# Swapping side chains in an antibody against ribose 5-phosphate isomerase B

A glutamate at the end of a helix marks this site on ribose 5-phosphate isomerase B. Around it lie an arginine, a loop lysine and patches of hydrophobic surface, all facing an antibody Fv.

Target sequence: MIYIGADHAGYNLKEELKKHLKELGYDFEDLGNKESEPQDDYPDFALKVAQKATETREKGIVICGTGIGSCIVANKVRGARAAAVWDEFTAIQSREHNDANILCLGGRVLDAGTAKKIVRLWLETKFSGEERHLRRIRKIKEIEK

Starting design: VH: QVQLQESGPGLVKPSETLSLTCTVSGFPVRSYNSHWVRQAPGKGLEWLGVIRKTGVLKYNTPFTSRLTISVDTSKNQFSLKLSSVTAADTAVYYCARDNVMSFDHWGQGTLVTVSS VL: EIVLTQSPDFQSVTPKEKVTITCRASQSIGIGLHWYQQKPDQSPKLLIKHISMLQSGIPSRFSGSGSGTDFTLTINSLEAEDAATYYCQQSDEYPFTFGQGTKLEIK

Predicted starting complex, target first:
């Protein structure tokens, strides 16, 4: 199960990514907005996605204008490790090194083709399990106490 | 320790079905995408297809009518069936694990000869 | 489907020399390009994933570079044990495809 959400700036990209997730065989739940609402606020959807993903130990995808604001909000949720990702390399590294569980994308920054490659790479990349990365993740978890 | 091991008959008669099984250990088969790749004697590598960890199947175009890939999670195995074989299907068959769409672990390979 | 063309098909090389193998894709494939080494009667071994990410246990004399459609595997100081056939593989779209291979032999 993958939780996906977006504000108005990410709405069209979210709809394209939902089709892509279905093609790849992933189950997903759209936590909104389910229509393009020009006055909606990205924190509402970023919070829903991060809470749901962490509560269920699943992954989440949040899209706003640049992905930066959604990443900030998601990282306020205990247990969320959100990454703002803008290319294929950062998609891989956010998983291999940081064990990111929330993917944040910019709907005004990324074309659909690039975003699809990012999402596929991110979902297919495993955390490396190397001790240096585990140590740093433990330090991140200590901050959340 | 991550391991993949191909098994099945080394000799198959023309027009019959080639059937191979890959037994995996060190990881759950459903945690990764599972691929079959072959190599005819003296030739290059040819990707046959994948069963994705999600259950989605993708086959290389020439094989779409003859190839079936399946997974048995209870035995930690995935399998290949290639119907209506000819001598052109003589090859070493590899199973491989896809990690971030590259093949990080391969089986030893098993030679299958198609001959009367 | 995406065709990968390697160059050269074959190269005879002297130990300690720098070796370059190229892989050209028929269309842009992003970072979805990987390199394998295969010695006689052995399975392929992943050397480098996603253009330049060297795999654990692979000697640092191996490196990868490139972008778009043009990619390069480099062996900076060839060792005798590097005699093998090298393949590139793309994963940008299904079907996954391999280059035709480059065979390296020691002079």
């Amino acid at each position: 199960m993958i939780y996906i959400g977006a504000d108005h700036a990410g709405y069209n990209l979210k709809e394209e990514l939902k089709k892509h997730l279905k093609e790849l065989g992933y189950d997903f739940e759209d936590l909104g907005n389910k229509e393009s609402e020009p006055q909606d606020d990205y924190p509402d959807f970023a919070l829903k996605v991060a809470q749901k993903a962490t509560e269920t130990r699943e992954k989440g995808i949040v899209i706003c204008g640049t992905g930066i604001g959604s990443c900030i909000v998601a990282n306020k949720v205990r247990g969320a490790r959100a990454a703002a990702v803008w290319d294929e390399f950062t998609a891989i590294q956010s998983r291999e090194h940081n064990d990111a569980n929330i993917l944040c994308l910019g709907g005004r920054v990324l074309d659909a083709g690039t975003a699809k490659k990012i999402v596929r790479l991110w979902l297919e990349t495993k955390f490396s399990g190397e001790e240096r990365h585990l140590r740093r993740i433990r330090k991140i978890k200590e901050i959340e106490k | 320790q991550v391991q993949l091991q191909e098994s099945g008959p080394g000799l198959v008669k023309p027009s019959e079905t080639l059937s191979l099984t890959c037994t995996v250990s060190g990881f759950p088969v459903r945690s990764y995408n599972s691929h079959w790749v072959r190599q005819a004697p003296g030739k290059g590598l040819e990707w046959l297809g994948v069963i994705r960890k999600t259950g989605v199947l993708k086959y290389n175009t020439p094989f779409t009518s003859r190839l079936t890939i399946s997974v048995d999670t209870s035995k930690n195995q995935f399998s290949l069936k290639l119907s209506s074989v000819t001598a052109a299907d003589t090859a070493v068959y590899y199973c491989a694990r896809d990690n971030v769409m590259s093949f990080d672990h391969w089986g030893q390979g098993t030679l299958v000869t198609v001959s009367s | 489907e995406i065709v990968l063309t390697q160059s050269p098909d074959f190269q005879s090389v002297t130990p300690k020399e720098k070796v370059t193998i190229t892989c050209r894709a028929s269309q842009s494939i992003g970072i979805g390009l990987h390199w394998y080494q295969q010695k006689p009667d052995q399975s392929p071994k992943l050397l480098i994933k996603h253009i330049s990410m060297l795999q654990s246990g692979i000697p640092s004399r191996f490196s990868g570079s490139g972008s778009g459609t043009d990619f390069t595997l480099t062996i900076n100081s060839l060792e005798a044990e590097d005699a093998a056939t090298y393949y590139c593989q793309q994963s940008d779209e299904y079907p996954f495809t391999f280059g035709q291979g480059t065979k390296l032999e020691i002079k």

Numbering is sequential along each chain, and antibody residues carry a VH or VL label. The glutamate is the target's E124, the arginine R120 and the lysine K126.

Each candidate is compared with the baseline, the best design so far. All structures and binding effects are computed, not measured.

## VL S91R

Is the VL S91R candidate a stronger or weaker binder than the starting design?

Prediction: Much weaker. VL S91, in CDR-L3, only grazes the target's R120. With arginine there, no reliable binding pose emerges, perhaps because a long, positive side chain crowds the loop or repels R120.

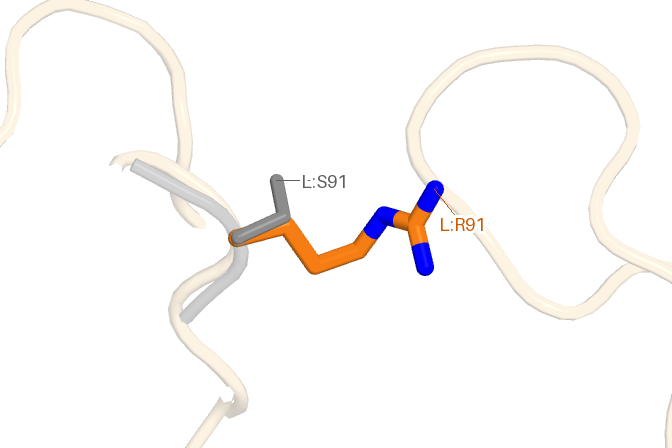
VL S91R, with the old side chain gray and the new one orange; target residues, blue in close-ups, are too distant to appear here. The close-ups each come from a single predicted structure, whose polar contacts are dashed; some don't hold up in repeat predictions, and the text doesn't count them.

## VH N33K

Should you prioritize VH N33K when choosing which binders to make?

Prediction: No, binding falls sharply. VH N33 in CDR-H1 hydrogen-bonds to E124. Lysine offers a complementary charge, yet the complex becomes uncertain, suggesting that asparagine's shorter reach suits this spot.

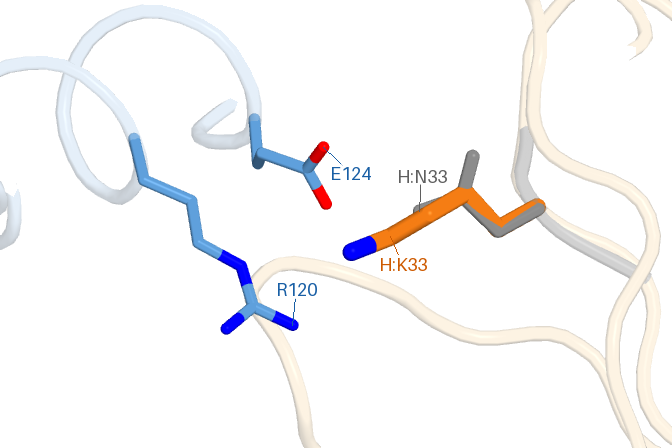
VH N33K laid onto the baseline's pose, beside target R120 and E124.

## VL Y94F

Is binding worse or better with VL Y94F?

Prediction: Worse. VL Y94 in CDR-L3 makes only glancing contact with R120, but removing its hydroxyl leaves the binding pose in doubt. So faint a contact doesn't explain the loss.

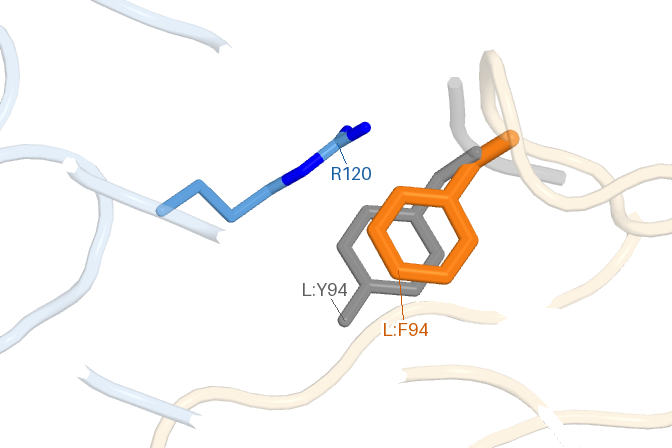
VL Y94F beside target R120.

## VL G30Y

Say we engineer in VL G30Y: gain, loss or no real change in binding?

Prediction: A large loss. VL G30 in CDR-L1 lies just within reach of E88 and K117. The tyrosine candidate cannot be placed reliably; the loop may need glycine's small size or backbone freedom.

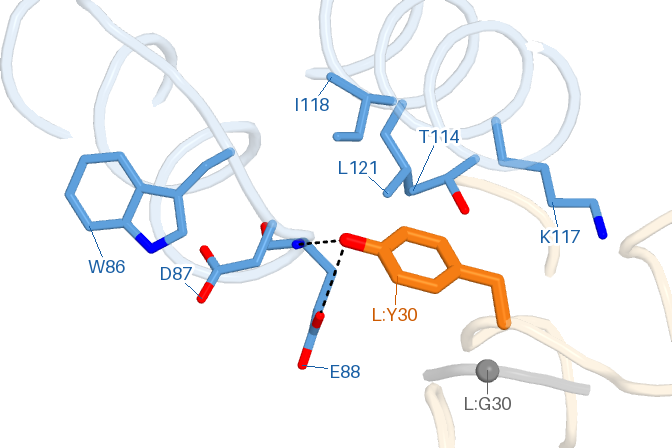
VL G30Y among target residues including W86, E88 and K117.

## VH M101L

Would VH M101L be expected to raise or lower binding relative to the baseline?

Prediction: Raise it, most likely. In CDR-H3, VH M101 rests against R120 and L121. Leucine keeps both contacts and adds E124, so its branched shape may fit better against the carbon portions of these helix side chains. The swap joins the baseline.

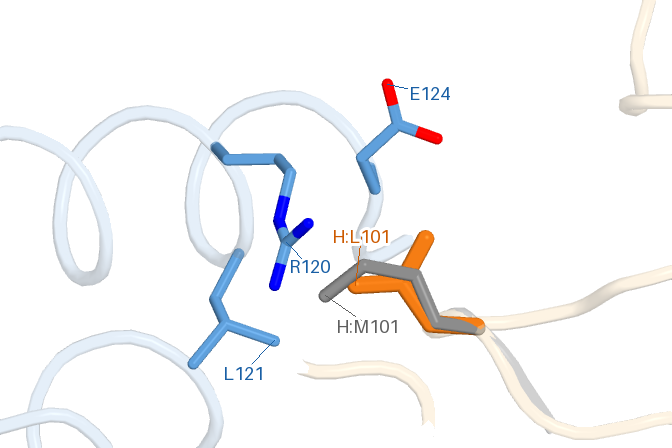
VH M101L with target R120, L121 and E124.

## VH S102A

Does VH S102A make a stronger or weaker binder than this new baseline?

Prediction: Stronger. Neither serine nor alanine at this CDR-H3 position touches the target consistently, and neighboring VH L101 loses its contact with L121. The contacts don't account for the gain, though an effect on loop shape is possible. The swap carries forward.

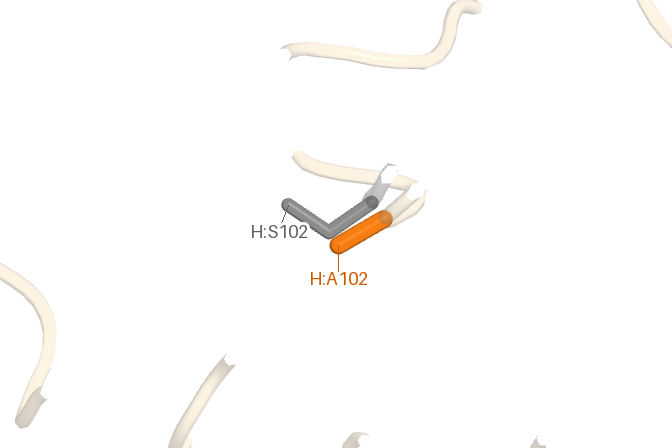
VH S102A, with no target residue near enough to show.

## VH R52G

Does VH R52G deserve priority among binders to make?

Prediction: No, binding falls. VH R52 in CDR-H2 forms a salt bridge with E124, leans on L24 and hydrogen-bonds to the L24 backbone. Glycine does none of this.

Elsewhere, VL S91 and VL D92 lose their backbone hydrogen bonds to R120, while VL Y94 engages R120 and VL M53 meets I92. Removing the whole side chain may loosen CDR-H2 and shift the fit.

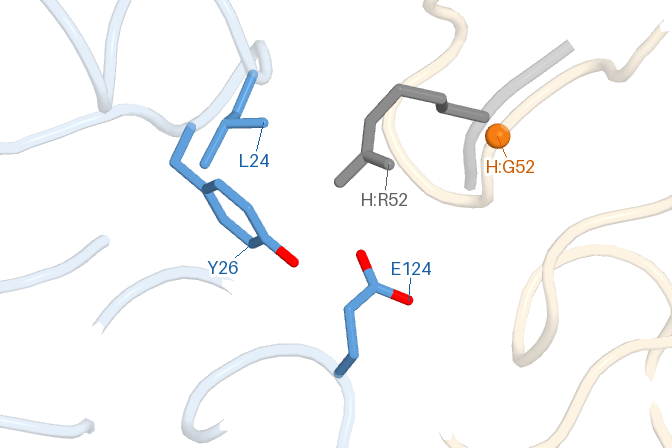
VH R52G with target L24, Y26 and E124.

## VH V56I

Is binding worse or better with VH V56I?

Prediction: Worse. VH V56 in CDR-H2 sits against L24, whereas isoleucine meets G25 instead. The extra carbon may be awkward here, and a glycine offers it little hydrophobic surface.

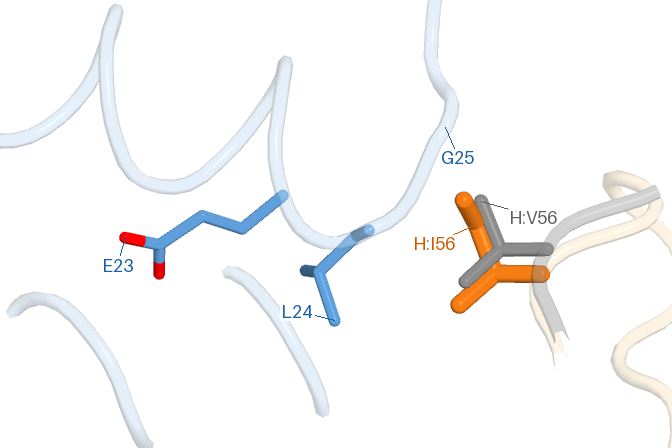
VH V56I with target E23, L24 and G25.

## VL G30A

Suppose we introduce VL G30A: gain, loss or no real change?

Prediction: A large loss. Adding just a methyl group near E88 and K117 leaves no dependable pose. Since alanine fares poorly, as tyrosine does, this position probably lacks room for a side chain or needs a backbone shape that favors glycine.

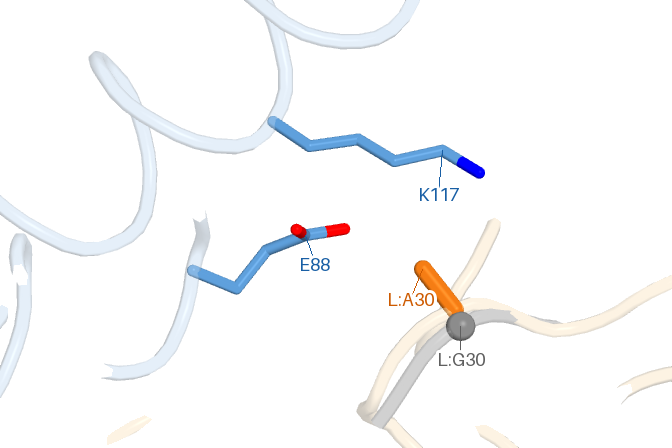
VL G30A beside target E88 and K117.

## VH S31D and VH T54H

Would VH S31D plus VH T54H raise or lower binding?

Prediction: Lower it, most likely by a lot. In the baseline, the VH S31 backbone hydrogen-bonds to K126, while VH T54 bonds to the L24 backbone and nestles against G25 and Y26. The double swap yields no trustworthy pose. Histidine may be too bulky for that loop, but neither swap can be blamed individually.

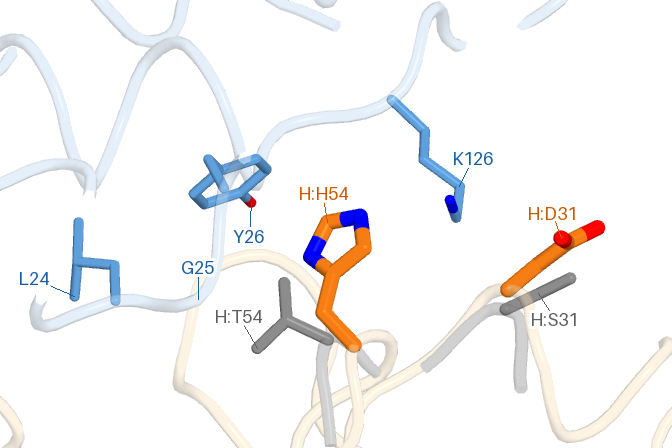
VH S31D and VH T54H with target L24, G25, Y26 and K126.

## VL D92N

Is the VL D92N candidate stronger or weaker than the baseline?

Prediction: Weaker. VL D92 in CDR-L3 sits near the like-charged E88, but forms a salt bridge with K117 and a backbone hydrogen bond to R120. Asparagine manages only a hydrogen bond to K117. Relieving the repulsion apparently doesn't repay what is lost.

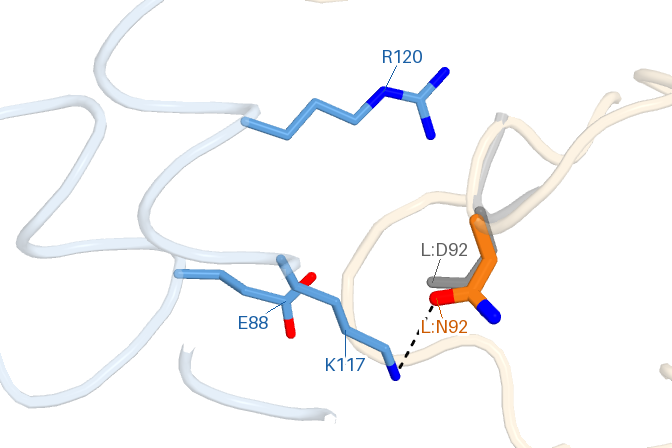
VL D92N with target E88, K117 and R120.

## VH V100T

Should you prioritize VH V100T?

Prediction: Yes, binding rises. VH V100 in CDR-H3 lies against I92 and T125. Threonine, similar in shape but bearing a hydroxyl, keeps both contacts and adds a hydrogen bond to T125 and a backbone-to-backbone bond with E124. These bonds plausibly help, although VL M53 also gains contact with I92 and VH V56 leaves L24. This candidate becomes the baseline.

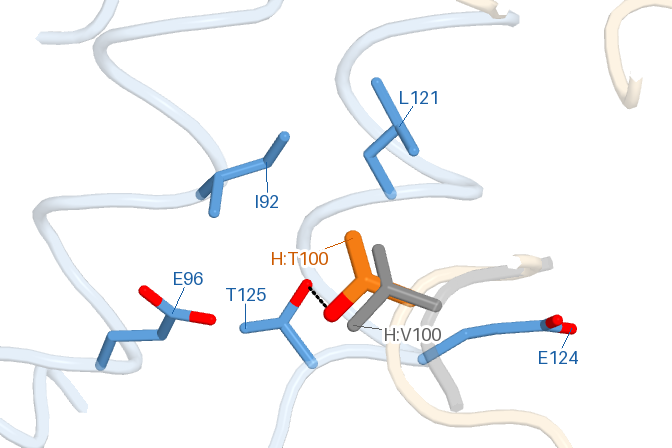
VH V100T with target residues including I92, E124 and T125.

## VH R52L and VH T100A

Is binding worse or better with VH R52L and VH T100A together?

Prediction: Better. VH L52 gives up arginine's salt bridge to E124 and merely brushes L24. VH A100 loses the I92 contact and the T125 hydrogen bond, but still touches T125 and keeps the backbone bond with E124. Meanwhile, VH L101 regains L121.

CDR-H3 may settle more snugly, though neither swap can claim the credit alone. In this combination, the lost salt bridge and hydroxyl appear dispensable. Both swaps carry forward.

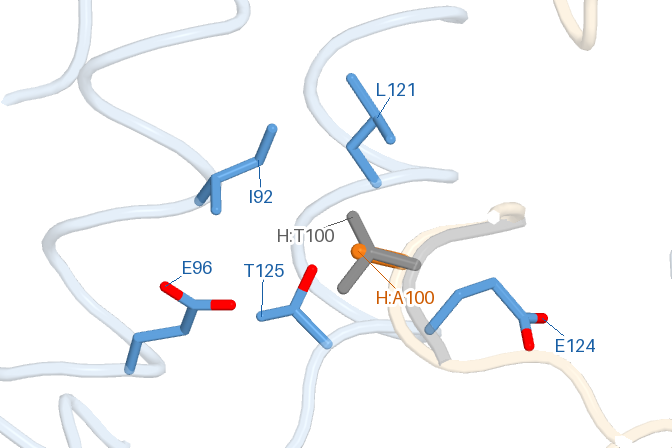
VH T100A with target residues including I92, L121, E124 and T125.

## VH K53E

Say we build in VH K53E: gain, loss or no real change?

Prediction: Loss. VH K53 in CDR-H2 lies along Y26 and hydrogen-bonds to the L123 backbone, despite the nearby positive charge of K126. Glutamate wins a salt bridge with K126, but drops both contacts and approaches the negative E124. Fixing one charge mismatch seems to create another.

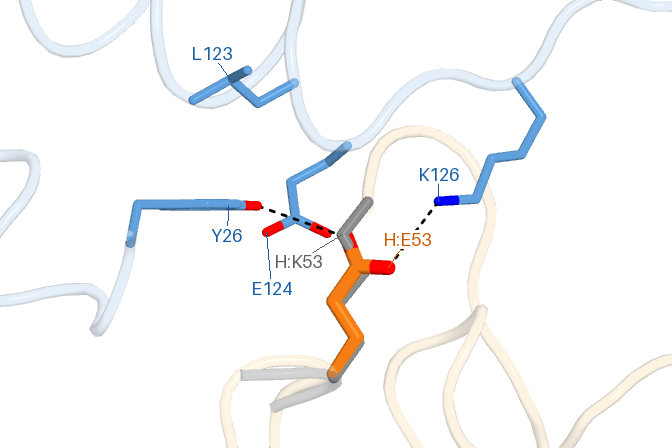
VH K53E with target Y26, L123, E124 and K126.

## VH N99D

Relative to the baseline, would VH N99D raise or lower binding?

Prediction: Neither; it likely stays about the same. In CDR-H3, both asparagine and aspartate rest against K126 and hydrogen-bond to its backbone. The added charge brings no new salt bridge, and the baseline keeps asparagine.

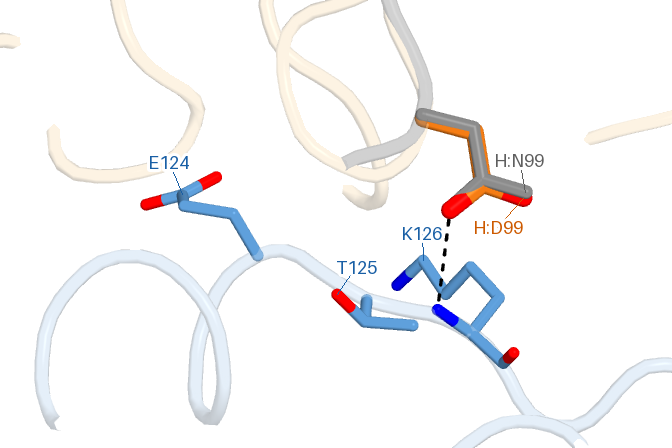
VH N99D with target E124, T125 and K126.

## VH T54N and VL H50N

Do VH T54N and VL H50N together make a stronger or weaker binder?

Prediction: Much weaker. VH N54 hydrogen-bonds to the backbones of L24 and G25, but loses threonine's packing against L24, G25 and Y26. VH K53 also slips off Y26. In CDR-L2, VL N50 touches I92, as histidine does. Lost packing around Y26 is a plausible cause, but the two swaps' effects can't be separated.

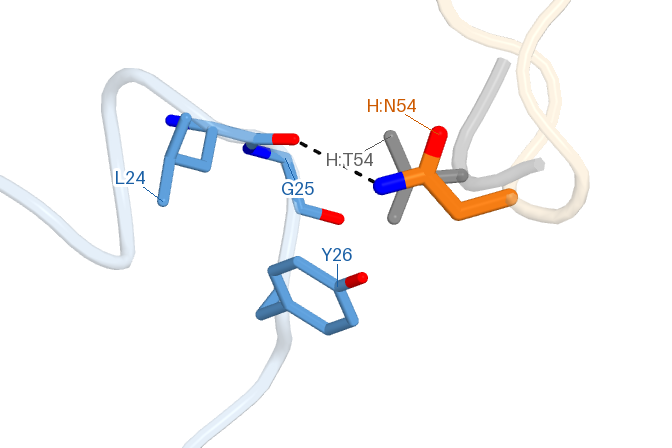
VH T54N with target L24, G25 and Y26.

## The final design: VH R52L, V100A, M101L and S102A

The best design overall carries these four VH changes and an unchanged VL. It is predicted to bind far better than the start, with a confidently modeled interface.

Final design: VH: QVQLQESGPGLVKPSETLSLTCTVSGFPVRSYNSHWVRQAPGKGLEWLGVILKTGVLKYNTPFTSRLTISVDTSKNQFSLKLSSVTAADTAVYYCARDNALAFDHWGQGTLVTVSS VL: EIVLTQSPDFQSVTPKEKVTITCRASQSIGIGLHWYQQKPDQSPKLLIKHISMLQSGIPSRFSGSGSGTDFTLTINSLEAEDAATYYCQQSDEYPFTFGQGTKLEIK

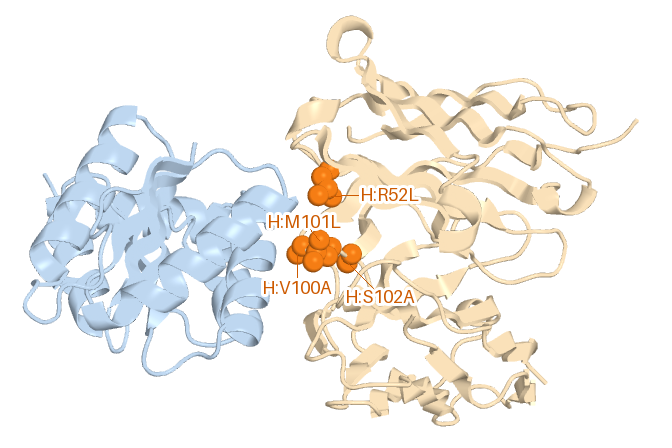
The final complex, with the target pale blue, the binder pale orange and side chains that differ from the start as orange spheres.

## What this target wants

Along the target's stretch from R120 to K126, the predictions favor close packing and short-reach hydrogen bonds. Hydrophobic VH L101 covers the helix, small VH A100 bonds backbone to backbone with E124, and VH N33 supplies a neutral partner for that glutamate. Alanine is preferred to serine at VH 102, while VH 99 accepts asparagine or aspartate.

Around L24 and Y26, they favor keeping VH K53 and the compact, branched VH T54 and VH V56. Leucine works at VH 52, at least alongside VH A100, whereas glycine there weakens predicted binding.

On the VL side, they favor glycine at 30, small serine at 91, tyrosine at 94 and a negative charge at 92 facing K117. VL I31, H50 and M53 cover the target's F89 and I92 patch, and VL K49 pairs with E96, though none of these is varied alone.

The predictions argue against adding a side chain at VL 30, placing long positive residues at VH 33 or VL 91, and removing an apparent charge clash at the cost of that residue's other contacts.